# A nanobody against the R85 helix of a PNKP phosphatase domain-containing protein

The most distinctive feature of this site is an arginine that sits on a helix but keeps greasy company. Part of it is open to an acid or a hydrogen-bonding partner, and part lies beside an isoleucine and a phenylalanine. The target that carries it is the polynucleotide kinase PNKP phosphatase domain-containing protein from Alphaproteobacteria, and the sequence below may be one domain of it. The binder is a nanobody, numbered sequentially along the chain rather than by an antibody scheme.

Target sequence: MTNPAKPCVVFDVDGTLAEFDAGRLGHFVHGVEKQWDAFHDAMADAPLIAPVAKLMRRLKDSGETIVICSGRPRGWAEYTIAWLRKHDLPFDGIYLRAEDQDEASDPDVKRRALAEMKADGLIPWLVIDDRSSVVEAWRAEGLVCLQCAPGDF

Starting nanobody: QVQLQESGGGLVQAGGSLRLSCAVSGSTSDINIMGWYRQAPGKQREFVASITSRGIIIYRDSVKGRFTISRDNAKNTVYLQMNSLKPEDTAVYYCNAARITDRDTPDLYDYWGQGTQVTVSS

Predicted structure:
Amino acid sequence: MTNPAKPCVVFDVDGTLAEFDAGRLGHFVHGVEKQWDAFHDAMADAPLIAPVAKLMRRLKDSGETIVICSGRPRGWAEYTIAWLRKHDLPFDGIYLRAEDQDEASDPDVKRRALAEMKADGLIPWLVIDDRSSVVEAWRAEGLVCLQCAPGDF
Amino acid sequence: QVQLQESGGGLVQAGGSLRLSCAVSGSTSDINIMGWYRQAPGKQREFVASITSRGIIIYRDSVKGRFTISRDNAKNTVYLQMNSLKPEDTAVYYCNAARITDRDTPDLYDYWGQGTQVTVSS
Repeated sequence: MTNPAKPCVVFDVDGTLAEFDAGRLGHFVHGVEKQWDAFHDAMADAPLIAPVAKLMRRLKDSGETIVICSGRPRGWAEYTIAWLRKHDLPFDGIYLRAEDQDEASDPDVKRRALAEMKADGLIPWLVIDDRSSVVEAWRAEGLVCLQCAPGDF
Repeated sequence: QVQLQESGGGLVQAGGSLRLSCAVSGSTSDINIMGWYRQAPGKQREFVASITSRGIIIYRDSVKGRFTISRDNAKNTVYLQMNSLKPEDTAVYYCNAARITDRDTPDLYDYWGQGTQVTVSS
């Protein structure tokens, strides 16, 4: 099955659209049941980073294909999707941390997601992300990446 | 194929309560998110509340503490209990169901009801 290549803009979630420490989400999915409540609160109630959300909405309104790419766990995709919907954030695709990558670094998660995007016929032309190690990984793949948060404060 | 039927709308005085129901029929085992949206005249449709198949509940901030979403799996029905209603809550309320595909790359299919009018008078 062949589809025309579709250019897209890729948005990270934690630290980019949501005020949340993405490093702790992966740890919670391996933990005991008490960590479950903290996991729920962190994912469901994360505050919106309004300026980045505004950019995303304007790109979508202009006809761009918007893709979400996040280190959040795939097995809990409904948390992330519900959060995006709570904030009226439009998206056309979503790529998350695969179940066999629970211990993988965020750059490795994003590299695999990029490969999956390409296999799905998507061609990213711009990426928005906040973490320096991930920004470097996007750029090493030949992509323009806008780093939307301070690097070392 | 999924079909949604809302009920329970109507006219109520400010401070009053209404309970909306959404009966879901068809292939319901693959529905991951159920929710309510509303649209006031001349405004965009906005999120109100959602509940996932795993029981995760999210509310729009302006209704938190006044509205309660719940689900009866035996009846395939989702409810929205609306208390302490305000004139600002006047809108057509729409039930939504979303199916997330089980592939490694999740995709989303939405189903919508026809809407039920809620009118809150002063």

The structures and the binding outcomes in this document are all computed; none has been measured.

The arginine is target R85. In the starting model, binder N96 hydrogen-bonds to it, D110 forms a salt bridge with it, and L108 covers it along with target I81 and F91. All three binder residues belong to CDR3. Further along the same target helix lie E78, Y79, A82 and K86, which CDR2 faces, helped by I33 of CDR1 and I100 of CDR3. Beside the helix, the target loop residue R74 meets the middle of CDR3, and strand residues I94 and L96 lie close by.

## R85 and R74 under CDR3

The first step is the mutation N96→G, which removes the side chain that hydrogen-bonds to target R85. It is predicted to be harmful, so N96 stays. The model no longer settles on a trustworthy arrangement, so there are no new contacts to read. A likely reason is that glycine has no side chain with which to hold the arginine.

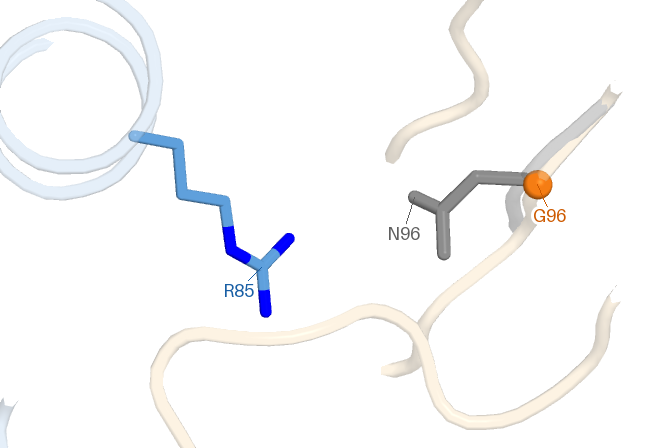
Close-up of N96→G, with the old side chain in gray, the new one in orange and target residue R85 in blue. Only one of the repeated predictions is pictured each time, with dashes for its possible hydrogen bonds; a bond that most other predictions lack is treated as absent in the text.

Next comes R103→G, in the middle of CDR3. R103 meets target R74 through a hydrogen bond from its own backbone. The mutation is predicted to be harmless, neither better nor worse to any clear degree, and it is not carried forward. G103 makes the same backbone hydrogen bond to R74, which probably explains why losing a large charged side chain costs so little.

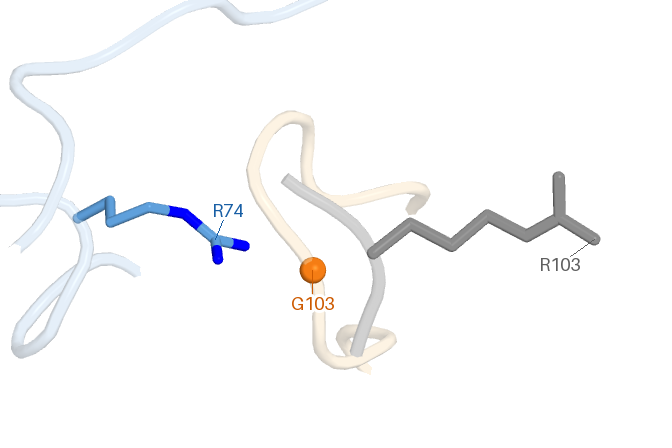
Close-up of R103→G beside target residue R74.

The following step returns to the partner of R85 with N96→Y, trading a small polar side chain for a large aromatic one that can still form hydrogen bonds. The variant is a far poorer predicted binder, and N96 is kept. Again the model finds no reliable placement. The ring may simply be too big for the space that asparagine occupies.

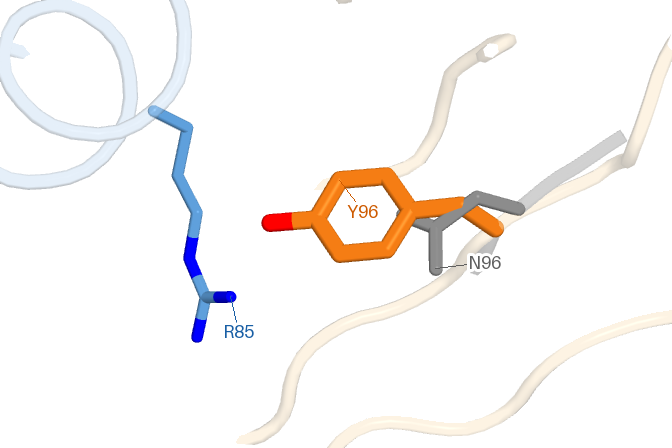
Close-up of N96→Y beside target residue R85.

## The middle of CDR3 and the target strands

P106 rests against target R74 and reaches little else. The mutation P106→I replaces its compact ring with a longer, flexible, greasy side chain. It is predicted to be strongly helpful, and I106 becomes part of the best design so far. I106 still touches R74 but now also covers I94 and L96 on the target strands. Elsewhere, I33 gains contact with A82, R54 with Y79, and D102 with R74. The simplest inference is that the greasy side chain suits the greasy strand residues.

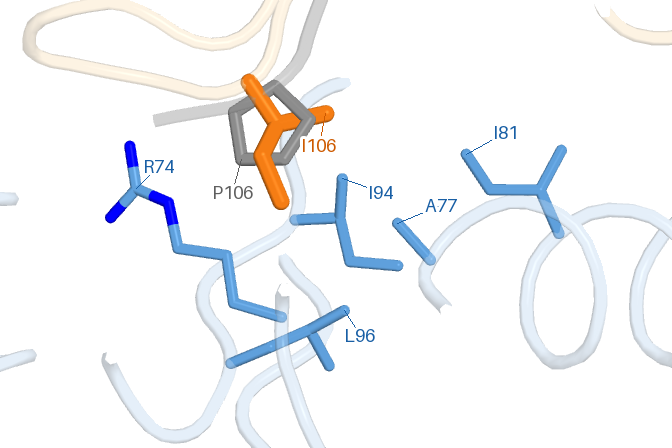
Close-up of P106→I among target residues R74, A77, I81, I94 and L96.

A98 sits near the start of CDR3 and only grazes target R85. The step A98→W puts the largest natural side chain there. It is predicted to be severely harmful, and A98 remains. The model offers no dependable pose, so the contacts cannot explain the result, though sheer bulk in a tight spot is a fair suspicion.

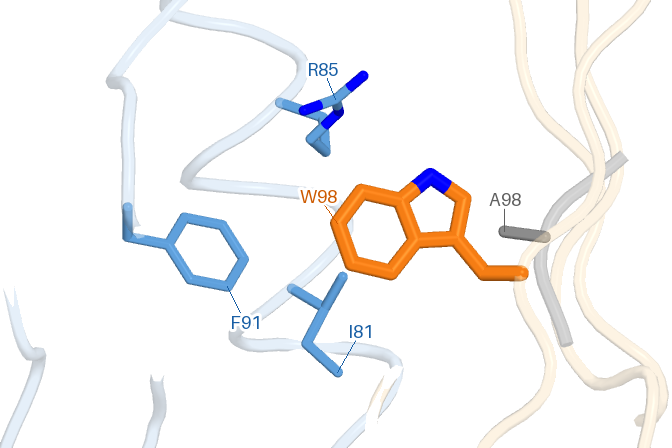
Close-up of A98→W near target residues I81, R85 and F91.

R99, one residue along, has no lasting contact with the target. R99→T shortens it and removes its charge. The mutation is predicted to be harmless, and the best design so far is unchanged. T99 finds no partner either. Around it, R103 picks up a salt bridge with target E78 and I106 touches A77, while R54 leaves E78 and D102 loses its contact and salt bridge with R74. These gains and losses may roughly cancel.

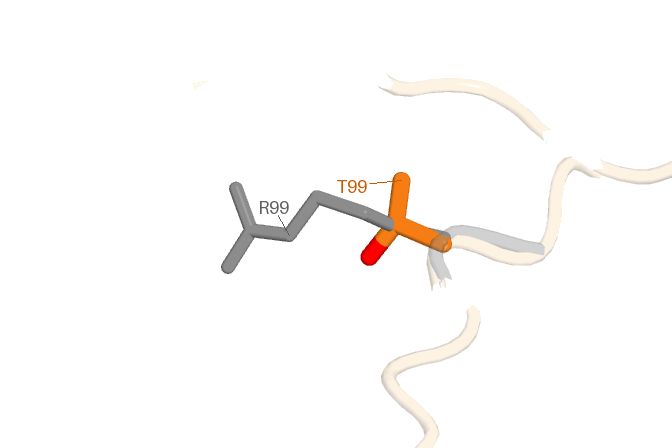
Close-up of R99→T, where no target residue is near enough to be drawn.

## E78, R85 and K86 along the helix

S53 of CDR2 hydrogen-bonds to target E78. The mutation S53→R offers that acid a positive charge instead. The result is about level with the best design so far, so the change is predicted to be harmless and S53 stays. R53 does not hold on to E78 or anything else on the target. The lost hydrogen bond may matter little because neighboring CDR2 residues also touch E78.

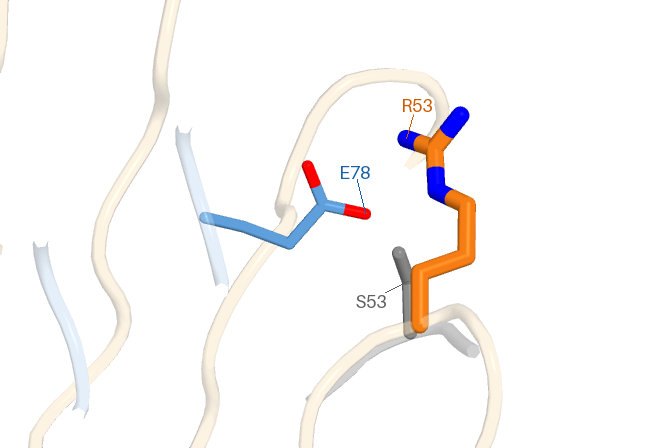
Close-up of S53→R beside target residue E78.

L108 lies over target I81, R85 and F91. L108→F keeps the position greasy but swaps a branched chain for a flat ring. This is a poorer predicted binder, and L108 is retained. F108 still covers I81 and F91 but gives up R85, while R54 loses Y79 and D102 loses R74. The ring's different size and shape probably fit this patch less well.

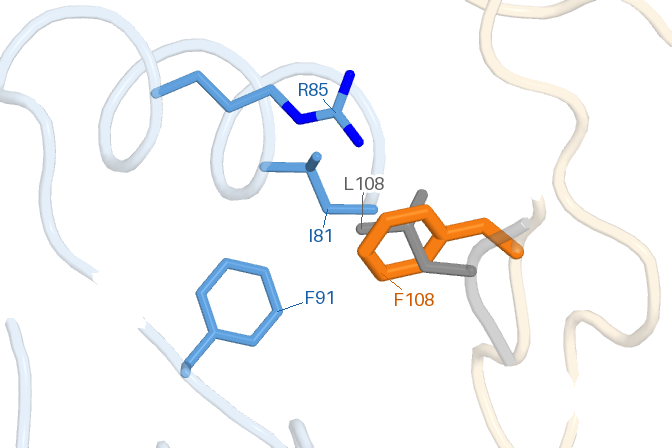
Close-up of L108→F with target residues I81, R85 and F91.

Y59, at the end of CDR2, makes only slight contact with target K86. Y59→R puts a positive charge there. The mutation is predicted to be harmful, and Y59 is kept. R59 touches K86 no more than the tyrosine did, and binder K64 now also sits close to K86. Crowding positive charges around a target lysine is a plausible cause.

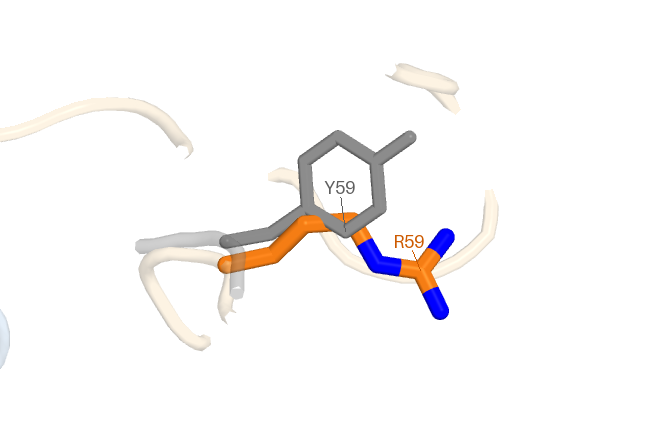
Close-up of Y59→R at the edge of CDR2, where no target residue is near enough to be drawn.

## Around I94, Y95 and L96

With I106 covering R74, I94 and L96, the step I106→V trims the side chain by one carbon. It is predicted to be harmful, and I106 remains. V106 keeps R74 and I94 and gains A77, but no longer reaches L96. Elsewhere, I33 loses A82 and D102 comes near E99 of the target, acid against acid. The shorter side chain probably fills the greasy patch less completely.

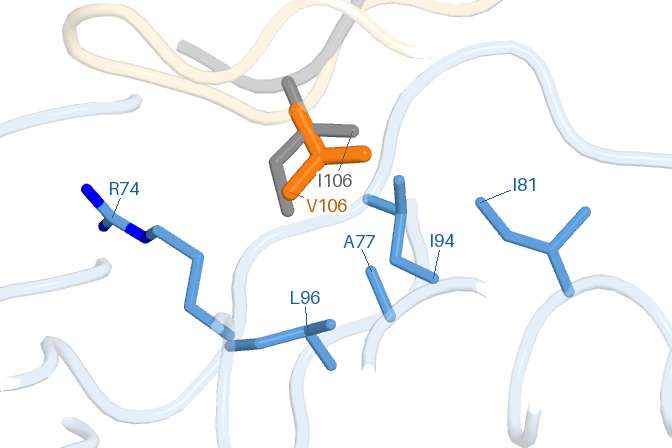
Close-up of I106→V among target residues R74, A77, I81, I94 and L96.

I106→W goes the other way, to a large aromatic side chain at the same position. It is a far poorer predicted binder, and I106 stays again. W106 lands on a different set of target residues, D92, Y95 and L122, and abandons R74, I94 and L96. Contacts from I33, R54 and D102 disappear as well. The tryptophan is probably too large for the place isoleucine fills.

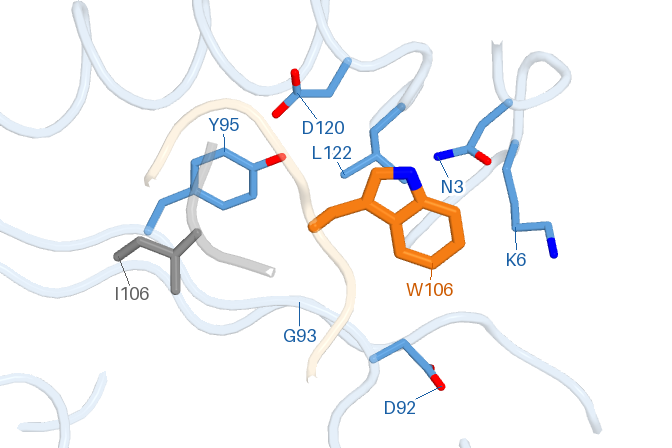
Close-up of I106→W, with the old binder laid onto the new pose, near target residues D92, Y95 and L122.

In the best design so far, R103 has only a light contact with target R74. R103→Y exchanges its charge for an aromatic ring. The mutation is predicted to be harmless, with no clear gain, and R103 is kept. Y103 covers G75 and A77 and hydrogen-bonds to E78, and both I100 and I106 now touch A77. Against that, D102 loses its contact and salt bridge with R74, which may offset the new contacts.

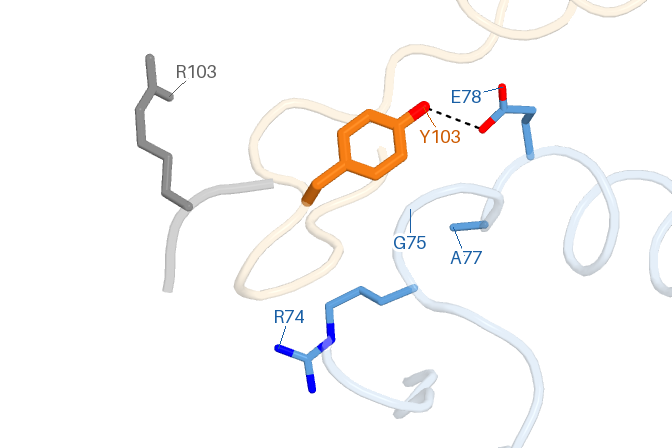
Close-up of R103→Y, with the old binder laid onto the new pose, near target residues R74, G75, A77 and E78.

The next step tests charge where L108 covers I81, R85 and F91: L108→K. It is predicted to be severely harmful, and L108 stays. K108 sits close to R85, positive beside positive, and no longer covers the greasy residues. I106 also loses R74 and I94, although R103 gains a salt bridge with target D120. Repulsion from R85, together with the lost greasy contact, is the likely reason.

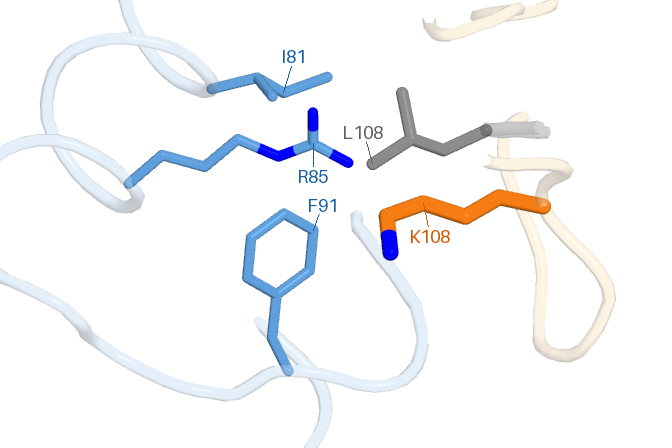
Close-up of L108→K with target residues I81, R85 and F91.

T105 grazes target R74, Y95 and D120. T105→I makes this small polar residue greasy. It is a poorer predicted binder, so T105 remains. I105 does settle against Y95 and D120, but I33 loses A82, R54 loses Y79 and D102 loses R74. A greasy side chain probably gains little beside the acidic D120.

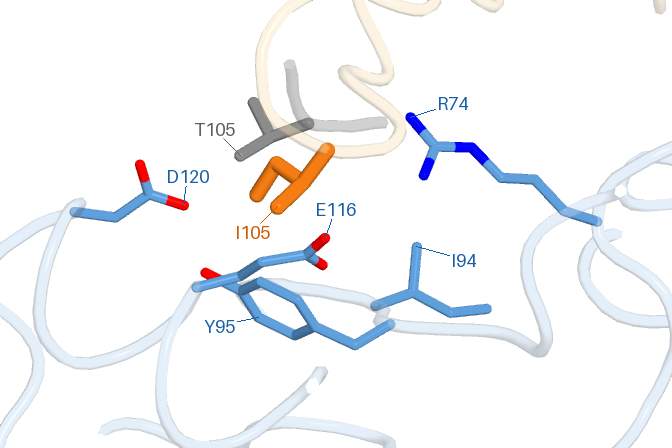
Close-up of T105→I near target residues R74, I94, Y95, E116 and D120.

## CDR2 and I100 across the helix

I58 of CDR2 touches target A82 and K86. I58→Y gives it a larger, aromatic side chain with a polar end. The mutation is predicted to be helpful, and Y58 joins the best design so far. Y58 keeps A82 and K86, adds A44 and W83, and its side chain hydrogen-bonds to the backbone of A44. Its greater size and its mix of greasy and polar character plausibly suit this spot.

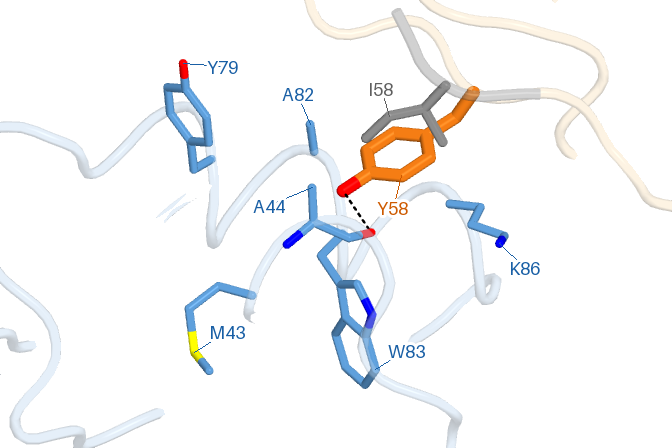
Close-up of I58→Y among target residues A44, A82, W83 and K86.

I100 of CDR3 covers target E78 and I81. I100→N makes it polar at nearly the same size. It is predicted to be severely harmful, and I100 is kept. N100 holds no lasting contact with the target. Nearby, T52, S53 and R54 lose hydrogen bonds to E78, though R54 forms a salt bridge with it. A polar side chain is probably a poor match for I81.

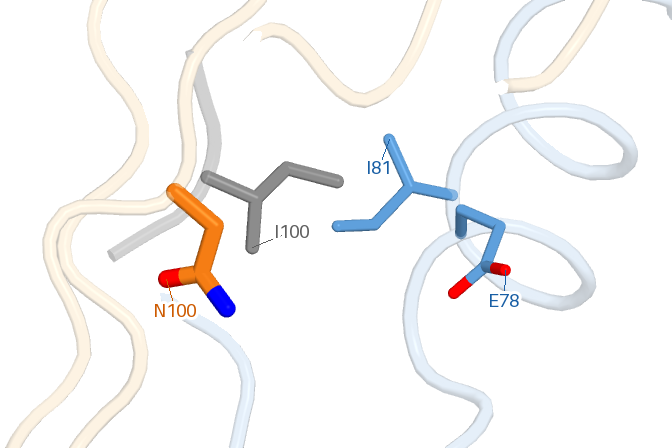
Close-up of I100→N with target residues E78 and I81.

T52 of CDR2 touches E78 and hydrogen-bonds to it. T52→I gives up that hydrogen bond for a greasier side chain. The variant is a better predicted binder, and I52 is carried forward. I52 still rests against E78 and now reaches Y79, while R54 gains a salt bridge with target D37. Greasy contact with the tyrosine ring may outweigh the lost hydrogen bond, though the new salt bridge could also contribute.

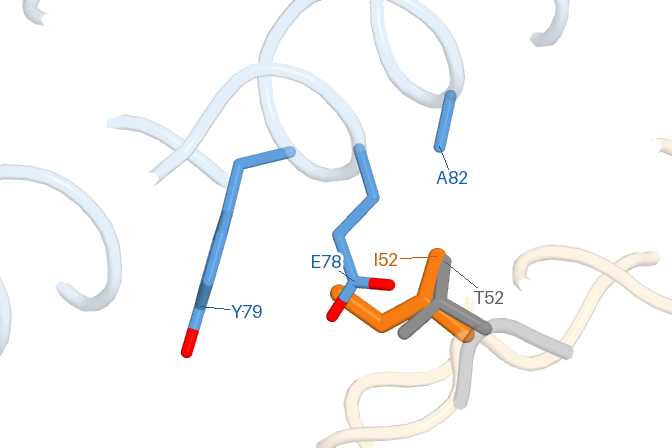
Close-up of T52→I with target residues E78, Y79 and A82.

## The finished interface

The best design overall carries P106→I, I58→Y and T52→I, and is a far better predicted binder than the starting nanobody.

Best design: QVQLQESGGGLVQAGGSLRLSCAVSGSTSDINIMGWYRQAPGKQREFVASIISRGIIYYRDSVKGRFTISRDNAKNTVYLQMNSLKPEDTAVYYCNAARITDRDTIDLYDYWGQGTQVTVSS

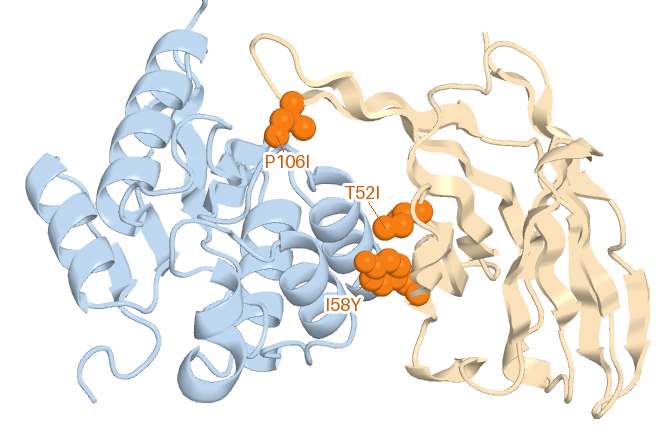
The whole complex, with the target in pale blue, the nanobody in pale orange and the side chains that differ from the start as orange spheres.

## What this target wants from a binder

The predictions favor a greasy core in CDR3, fitted closely to the target. Position 106 carries much of it: isoleucine suits R74, I94 and L96 better than proline, the shorter valine or the much larger tryptophan. Position 108 favors leucine over I81, R85 and F91; phenylalanine is poorer, and lysine, which brings a positive charge to R85, much poorer. Position 100 favors isoleucine over asparagine against E78 and I81.

R85 also wants a polar partner. Asparagine at 96 is favored over both glycine and tyrosine, which suggests a small side chain that can hydrogen-bond. D110 forms a salt bridge with R85 in the final model, but no substitution tests it. Nearby, alanine at 98 is strongly preferred to tryptophan, the only alternative tried.

In CDR2, the predictions favor tyrosine at 58, where it meets A44, A82, W83 and K86, and isoleucine at 52, against E78 and Y79. The case for isoleucine is less clean, because R54 gains its salt bridge with D37 in the same step.

What to avoid follows the same chemistry: added positive charge near R85 or K86, as at 108 and 59, oversized rings at 96, 98 and 106, and a greasy residue at 105, beside D120. Greasiness helps only where the target is greasy too. Positions 53, 99 and 103 tolerate the changes tried, so they look like the freer places to vary, at least in these predictions.